# Mutating a nanobody against a Halomicroarcula DUF7344 protein

The target is a DUF7344 domain-containing protein from Halomicroarcula.

Target sequence: MAAQRSEPGPDELPERVVSDFLSADTCRVALSILDERGEPMVVEDLATAVVAARDDVAASDVTDGDRAAVCEELYDEHIPKLTATGVLSYDSMLGTVTLLRRGLVGRGRA

The binder is a 122-residue nanobody (VHH) that starts as: QVQLQESGGGSVQAGGSLKLSCAASGRISKIFLFGWFRQAPGQDREFVATINSNGRTKYADSVKGRFTISRDNAKNTGYLQMNSLKPEDTAVYYCAALVRLRGPGGTIQRYWGQGTQVTVSS

In silico complex, binder last:
């Protein structure tokens, strides 16, 4: 039955793909924030929330430099893969992301 | 199922002001974001400004300090106050909104208005 554990159903992502997403701290935290809020977010606002969560500071204390660095990482490393796998919807006109698959972060935890 | 109606466009001399409105109607549960875009003849549609449901704003560099986006959630209406207008601001201005529809399984979709002409003469 090992092959069945490796072959998800029609709408389920492979465990390897989910594990890869969750291995990057920025990606894991971003997905957690989107899942908790349940609403679309402007990517810059998501970046602010990621820095705030990772550094355990208020959003108002997030520096422009730290926000910009996380924003660049989201755009360059994570959003393309997450949209290609159907995890996120990215609206390039509005600069927003919407989570399409919930519960991914919870799967990585007991 | 959602309509956006722009108003407030027109002609003005350089240095003048206009205020655009975008009234959203239809089966709306929530408007997460209003946006304004503009398109001059022969060019791609260009980002101008956005305002999210928490009031956080973003502006194109070309309009910062001159334009102010706002919204009235009770009226489902977005606004764009345009001051110190220049001939380069001449374009058709489009409202966009990111909306959750009412009803079970309500989807989130972007809607566009029909556009309103803004003309700034020197």
């Amino acid at each position: 039955m090992a092959a069945q554990r490796s072959e998800p159903g029609p709408d389920e992502l492979p465990e390897r793909v989910v594990s890869d997403f969750l291995s990057a701290d920025t990606c894991r935290v971003a997905l957690s924030i989107l899942d908790e809020r349940g609403e679309p977010m402007v990517v810059e606002d998501l970046a602010t929330a990621v820095v705030a969560a990772r550094d355990d500071v208020a959003a108002s204390d997030v520096t422009d430099g730290d926000r910009a660095a996380v924003c660049e990482e989201l755009y360059d490393e994570h959003i393309p893969k997450l949209t290609a796998t159907g995890v996120l919807s990215y609206d390039s006109m509005l600069g927003t992301v919407t989570l399409l698959r919930r519960g991914l972060v919870g799967r990585g935890r007991a | 199922q959602v309509q956006l109606q722009e108003s407030g466009g027109g002609s003005v001399q350089a240095g003048g002001s206009l205020k655009l409105s975008c009234a959203a109607s239809g089966r709306i549960s929530k408007i997460f974001l209003f946006g304004w875009f503009r398109q001059a003849p022969g060019q791609d549609r260009e980002f101008v400004a956005t305002i999210n449901s928490n009031g956080r704003t973003k502006y194109a560099d070309s309009v910062k300090g001159r334009f102010t986006i706002s919204r009235d959630n009770a009226k489902n209406t977005g606004y764009l106050q345009m001051n110190s207008l220049k001939p380069e601001d001449t374009a058709v201005y489009y409202c966009a909104a990111l909306v959750r529809l009412r009803g079970p399984g309500g989807t989130i979709q972007r809607y566009w208005g029909q556009g309103t002409q803004v003309t700034v003469s020197s």

The site on the target spans loop residues G38 to V42, M93 and L94, helix residues E44 and D45, and strand residues D91, T96 and T98. It mixes acidic side chains with nonpolar ones.

All structures here are computed models, and the binding outcomes are predicted from them rather than measured. Numbering runs sequentially along each chain and follows no antibody scheme. Each design mutates the incumbent, the best binder so far, and is compared with it.

## Design 1

True or false: would K30A/F32W/R110N outperform the starting design in binding the target?

Prediction: False, it is expected to underperform badly. In the starting binder, K30 in CDR1 forms a salt bridge with target E39, and F32 rests against target E39 and P40. Binder R110 in CDR3 pairs with target D91 and lies along M93 and L94. The variant gives up both charges and has no reliable bound structure, though no one mutation can be blamed.

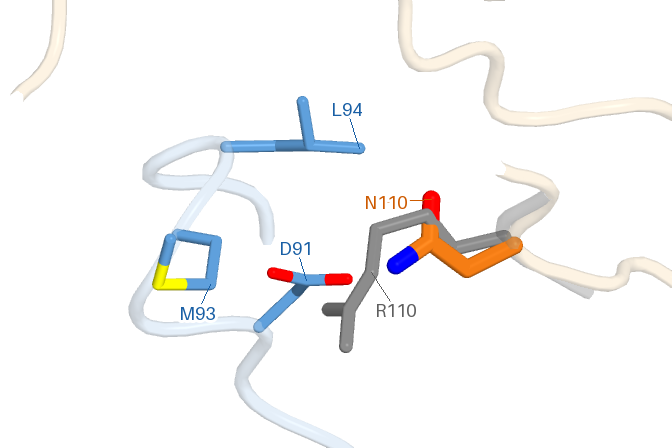
R110N laid onto the earlier pose, with the old side chain gray, the new one orange and target D91, M93 and L94 blue. Only one of the repeated predictions is pictured each time, with dashes for its possible hydrogen bonds; the text counts only contacts that most of the models share.

## Design 2

Judge L33I/K58R: does binding to the target drop?

Prediction: No, modelled binding climbs. In CDR2, binder K58 only grazes target E44, whereas R58 forms a salt bridge with it and packs against V42. In CDR1, binder L33 packs against target L94, while I33 just brushes V42, L94 and T96. Arginine's longer reach may explain the gain, but the two effects are not separated. Both mutations carry forward.

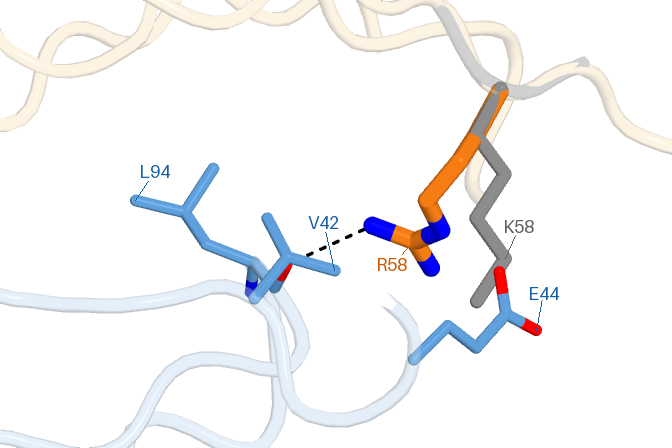
K58R with target V42, E44 and L94.

## Design 3

How does I33R/R110Y compare with the incumbent in affinity?

Prediction: Its computed affinity falls far short, and no convincing complex emerges. I33R puts a long, charged side chain beside nonpolar target V42 and L94, and R110Y removes the charge that pairs with target D91. Either could be responsible.

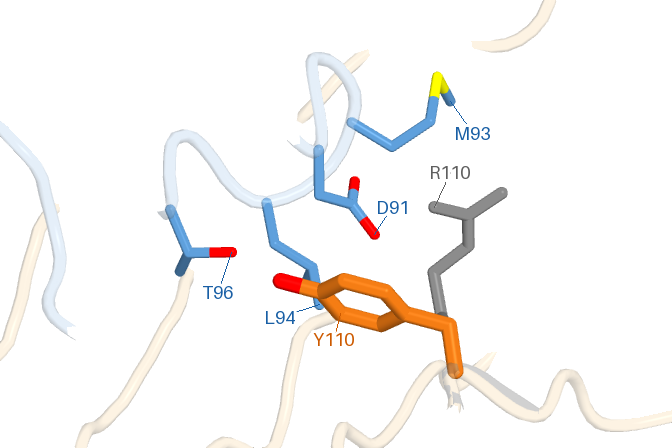
R110Y laid onto the earlier pose, with target D91, M93, L94 and T96.

## Design 4

Imagine a binder that differs from the incumbent only by I33V/R56Y/L98I. How would its affinity compare?

Prediction: Much lower affinity is expected. Binder R56 in CDR2 has a salt bridge to target D45 that tyrosine cannot replace. Binder L98 in CDR3 sits against target P40 and L94, where isoleucine's branching may fit differently, and valine shortens the lightly engaged I33. Without a trustworthy pose, the cause stays open.

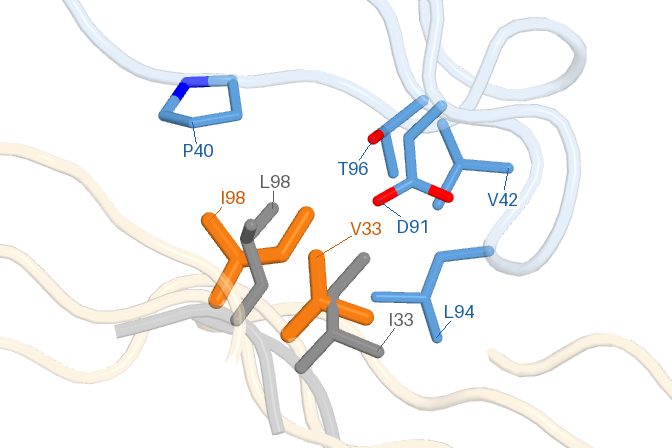
L98I/I33V with target P40, V42, D91, L94 and T96.

## Design 5

Is F32V/R110Y a stronger binder?

Prediction: No, it is predicted to be far weaker, and its placement is uncertain. Valine offers target E39 and P40 much less surface than the binder's F32 ring, while tyrosine cannot reproduce the R110 salt bridge to target D91. Both losses may contribute.

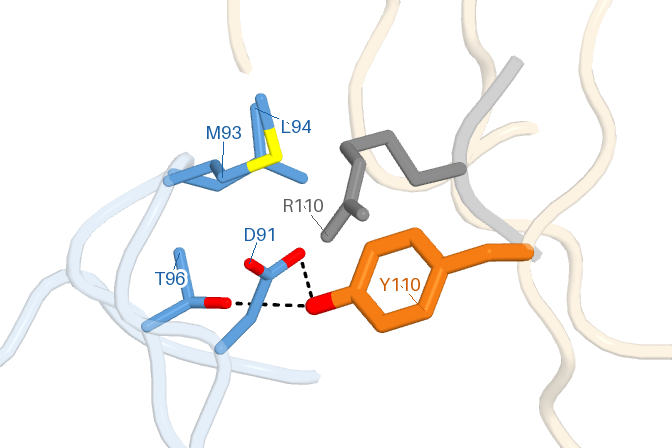
R110Y with target D91, M93, L94 and T96.

## Design 6

True or false: would N52K/I108T outperform the incumbent?

Prediction: False, the two roughly tie in modelled binding. In CDR2, the hydrogen bond from binder N52 to target D45 becomes a salt bridge from K52. In CDR3, T108 loses the contact I108 makes with target P40, and binder R58 no longer packs against target V42. Gains and losses may cancel, and the incumbent stays.

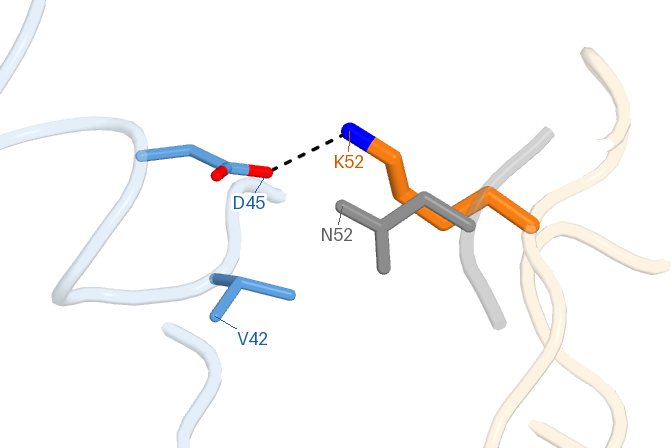
N52K with target V42 and D45.

## Design 7

Judge N52H/I108L/R110H: does binding drop?

Prediction: Yes, predicted binding drops sharply, leaving no dependable pose. The mutations alter the binder's hydrogen-bond partner for target D45, a contact with target P40 and the salt bridge to target D91. Histidine is shorter than arginine and mostly neutral, which makes R110H a plausible suspect.

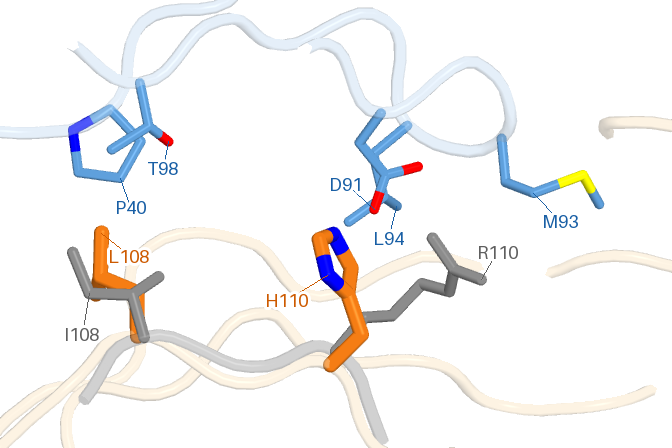
R110H/I108L laid onto the earlier pose, with target P40, D91, M93, L94 and T98.

## Design 8

How does the affinity of F32L/I33Y/N52S measure up to the incumbent's?

Prediction: It is expected to fall far short. The binder loses its ring against target E39 and P40, gains a bulky one near V42, L94 and T96, and shortens the side chain that hydrogen-bonds to target D45. Crowding at binder position 33 is possible, but there is no credible complex to confirm it.

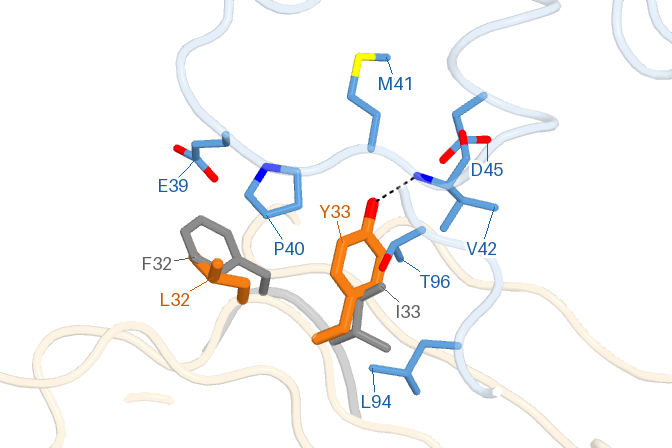
I33Y/F32L with target E39, P40, M41, V42, D45, L94 and T96.

## Design 9

Imagine the incumbent with only N52Y/I108F changed. How would its affinity compare?

Prediction: Computed affinity is much lower. Binder Y52 leans on target V42 in place of the N52 hydrogen bond to target D45. Binder F108 keeps isoleucine's contact with target P40 and adds T98. These contacts do not readily explain so large a fall.

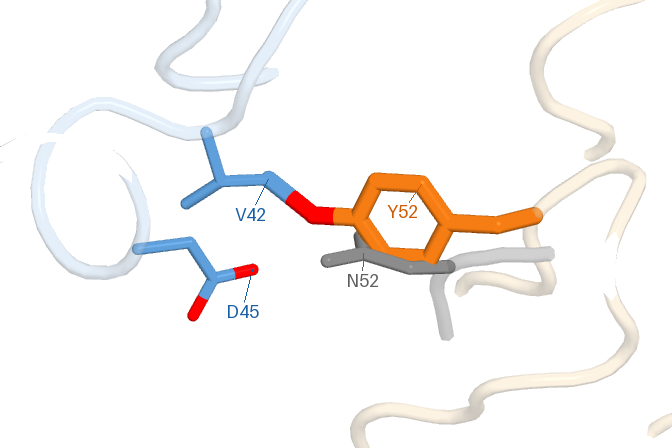
N52Y with target V42 and D45.

## Design 10

Is R110Q a stronger binder?

Prediction: No, it is modelled as far weaker, with no settled position on the target. This single mutation isolates binder R110, which pairs with target D91 and packs along M93 and L94. Glutamine is polar but shorter and neutral, so polarity alone appears insufficient.

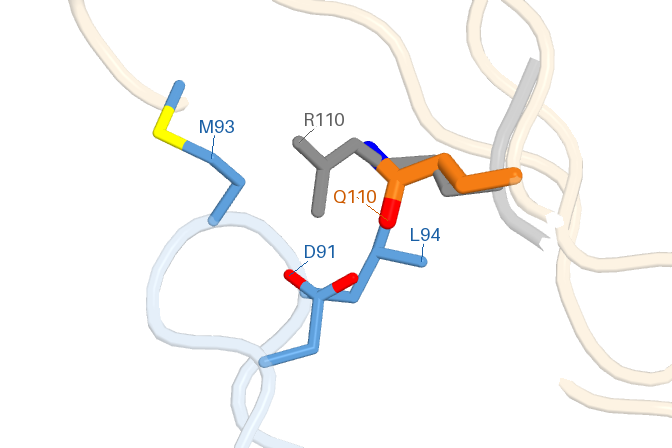
R110Q laid onto the earlier pose, with target D91, M93 and L94.

## Design 11

True or false: would K30L/I33L outperform the incumbent?

Prediction: False, it is predicted to underperform. Binder L30 makes no lasting contact where K30 has a salt bridge to target E39. Restoring binder L33 replaces isoleucine's light contacts with packing against target L94. The lost charge pair is a likely cost, although the reversion may also matter.

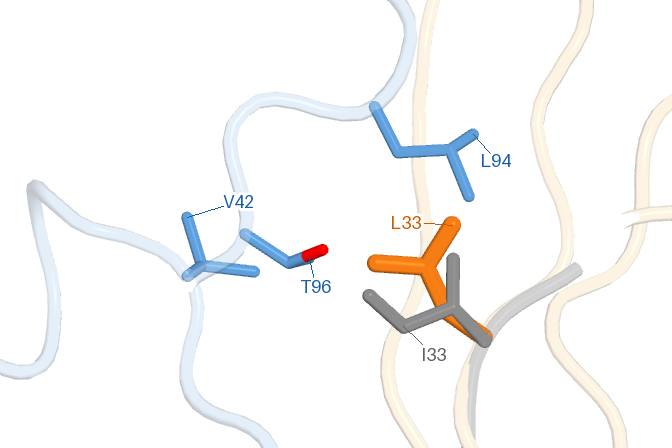
I33L with target V42, L94 and T96.

## Design 12

Judge R110L: does binding drop?

Prediction: Yes, computed binding drops steeply, and no reliable pose remains. Leucine might in principle suit target M93 and L94, but it cannot pair with D91. Together with R110Q, this suggests that binder position 110 needs arginine's charge, its reach or both.

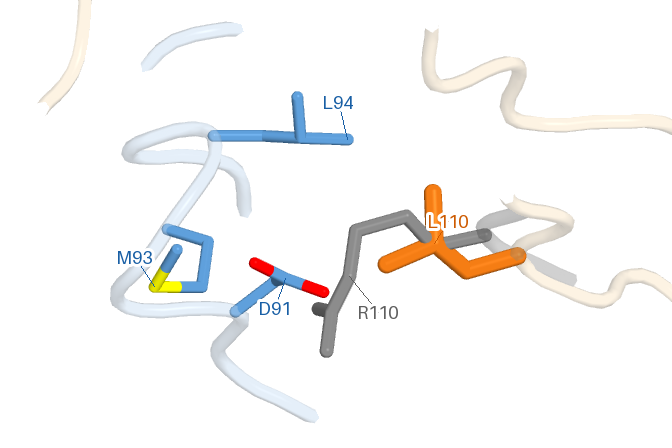
R110L with target D91, M93 and L94.

## Design 13

How does L98F compare with the incumbent in affinity?

Prediction: Its modelled affinity falls far short. Binder L98 nestles against target P40 and L94, while the F98 variant cannot be placed with confidence. Both side chains are hydrophobic, so the trouble is probably the ring's size or shape.

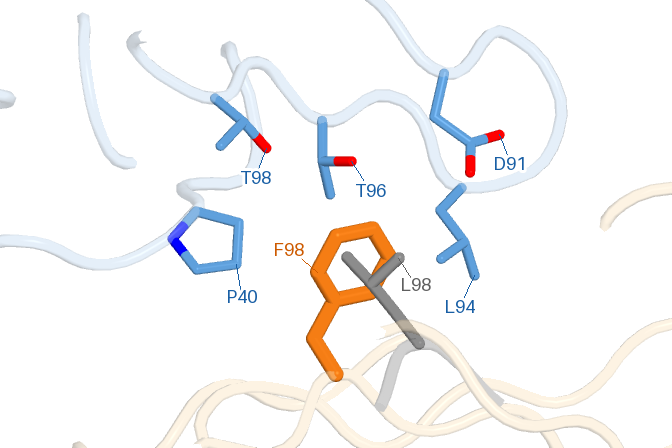
L98F with target P40, D91, L94, T96 and T98.

## Design 14

Imagine changing only K30R/L98I/R110S. How would affinity compare?

Prediction: It is expected to be much lower, with no well-defined complex. K30R keeps the positive charge that pairs with target E39, L98I reshapes the side chain facing target P40 and L94, and R110S removes the partner of target D91. Given the single mutations at binder position 110, R110S could suffice, so little is learned about the other two.

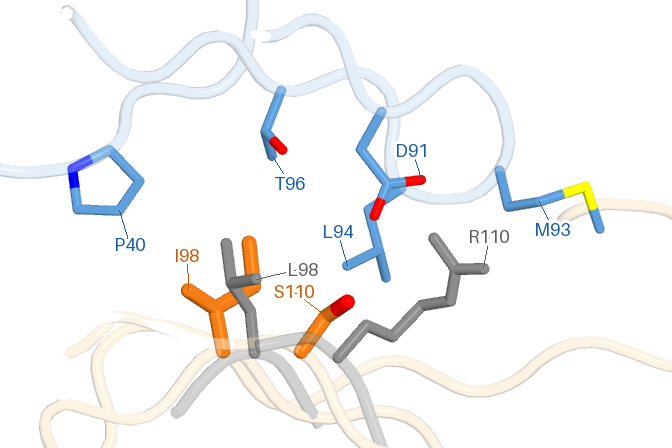
L98I/R110S with target P40, D91, M93, L94 and T96.

## Design 15

Is R58L a stronger binder?

Prediction: No, it is predicted to be weaker. Binder R58 packs against target V42 and forms a salt bridge with E44, whereas L58 scarcely reaches either. This supports the idea that a long, positive side chain is useful here.

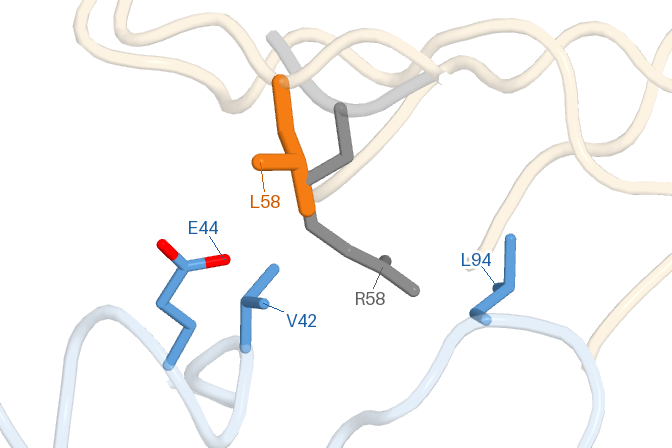
R58L with target V42, E44 and L94.

## Design 16

True or false: would N52D outperform the incumbent?

Prediction: True, it is computed to bind better. Binder N52 hydrogen-bonds to target D45, while D52 sets a negative charge close to that same acid. Like charges ordinarily repel, so the contacts do not explain the gain. N52D carries forward alongside L33I/K58R.

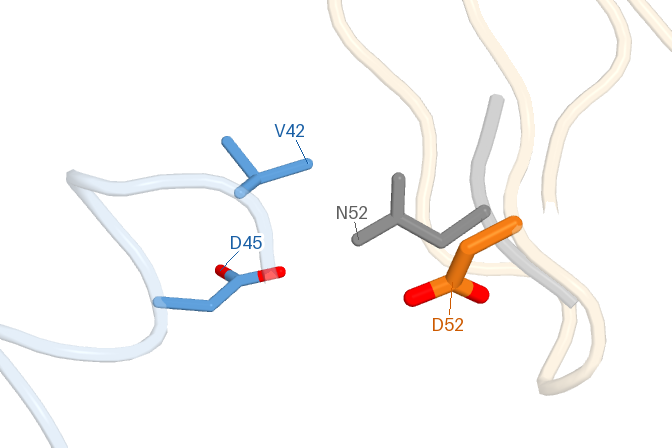
N52D with target V42 and D45.

## Design 17

Judge T50P/S53D: does binding drop?

Prediction: Yes, modelled binding drops heavily, and the pose becomes uncertain. In CDR2, binder T50 only skims target L94, and binder S53 only skims target E39. Proline may distort the backbone, or aspartate may repel E39, but neither effect is isolated.

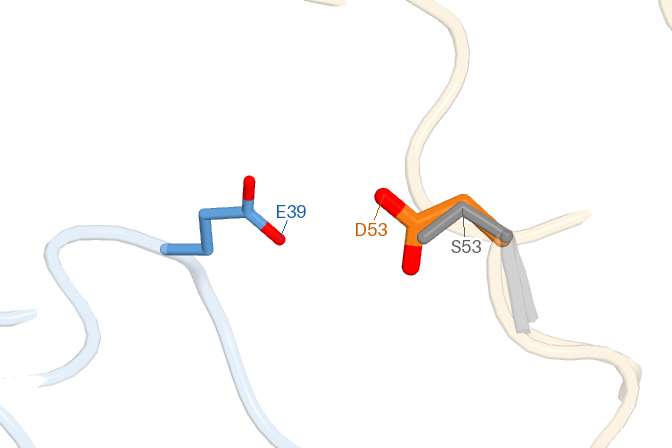
S53D with target E39.

## Design 18

Where does D52L/P104G stand against the incumbent in affinity?

Prediction: It is expected to match closely. Binder L52 removes the like charge beside target D45 and makes only glancing contact with V42 and D45. Binder position 104 in CDR3 has no persistent contact as proline or glycine. An acid at position 52 seems dispensable, but neither mutation is kept.

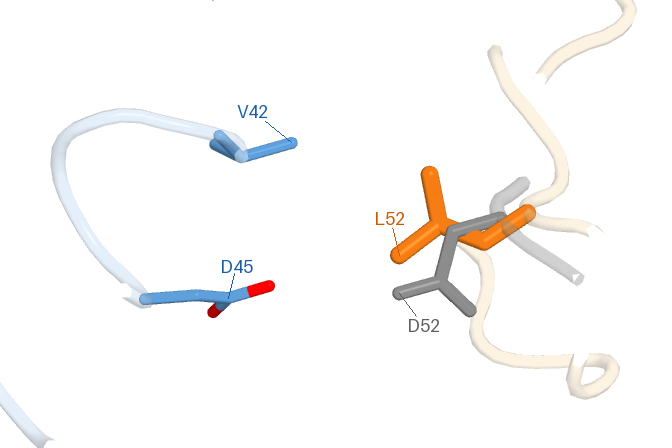
D52L with target V42 and D45.

## Design 19

Imagine a binder that differs from the incumbent only by R56K/I108W/Q109E. How would its affinity compare?

Prediction: Higher affinity is expected. Binder K56 retains arginine's packing and salt bridge with target D45. Where binder I108 meets only target P40, W108 spreads across E39, P40 and T98. Binder position 109 has no steady contact before or after.

Elsewhere, binder F32 trades target E39 for M41, and binder framework R45 gains target M93. Binder L98 loses target L94, and binder R110 loses target M93. Tryptophan's broad ring is a plausible source of the gain, though it is not tested alone. All three mutations carry forward.

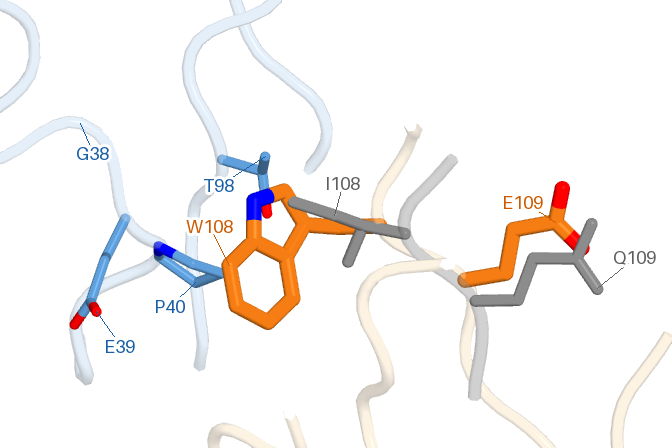
I108W/Q109E with target G38, E39, P40 and T98.

## Which design comes out best?

Design 19 carries L33I/N52D/R56K/K58R/I108W/Q109E relative to the start. It is predicted to bind far better than the starting nanobody, and its interface is modelled with confidence.

Final sequence: QVQLQESGGGSVQAGGSLKLSCAASGRISKIFIFGWFRQAPGQDREFVATIDSNGKTRYADSVKGRFTISRDNAKNTGYLQMNSLKPEDTAVYYCAALVRLRGPGGTWERYWGQGTQVTVSS

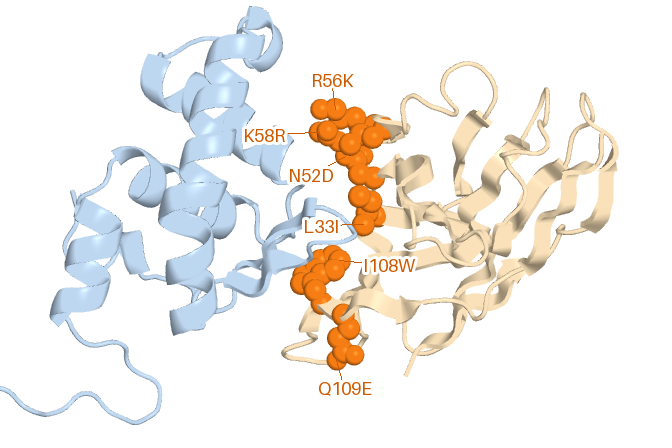
The whole final complex, with the target pale blue, the binder pale orange and side chains that differ from the start as orange spheres.

## What does this target want from a binder?

The predictions favor positive side chains that reach the target's acids, combined with well-fitted nonpolar packing. The clearest case is arginine at binder position 110, facing target D91: every design that replaces it fares far worse. Binder R58, which pairs with target E44 and D45 in the final model, is preferred over leucine. With less direct evidence, the predictions also favor binder K30 opposite target E39, and lysine or arginine at binder position 56 opposite target D45.

For packing, the favored binder sets L98 against target P40 and T96, F32 against target P40 and M41, and W108 across target E39, P40 and T98. Binder I33 meets target L94, while binder framework residues F37, R45 and W112, never mutated here, cover target M93. Binder position 52 follows no simple charge rule, since aspartate improves on asparagine and a leucine-bearing design ties with it.

The predictions argue against removing the binder's charges at positions 110 and 58, or enlarging L98 to phenylalanine. Smaller residues at binder position 32, arginine or tyrosine at 33, N52Y/I108F and T50P/S53D also look worth avoiding, though those warnings all come from mutations made in combination.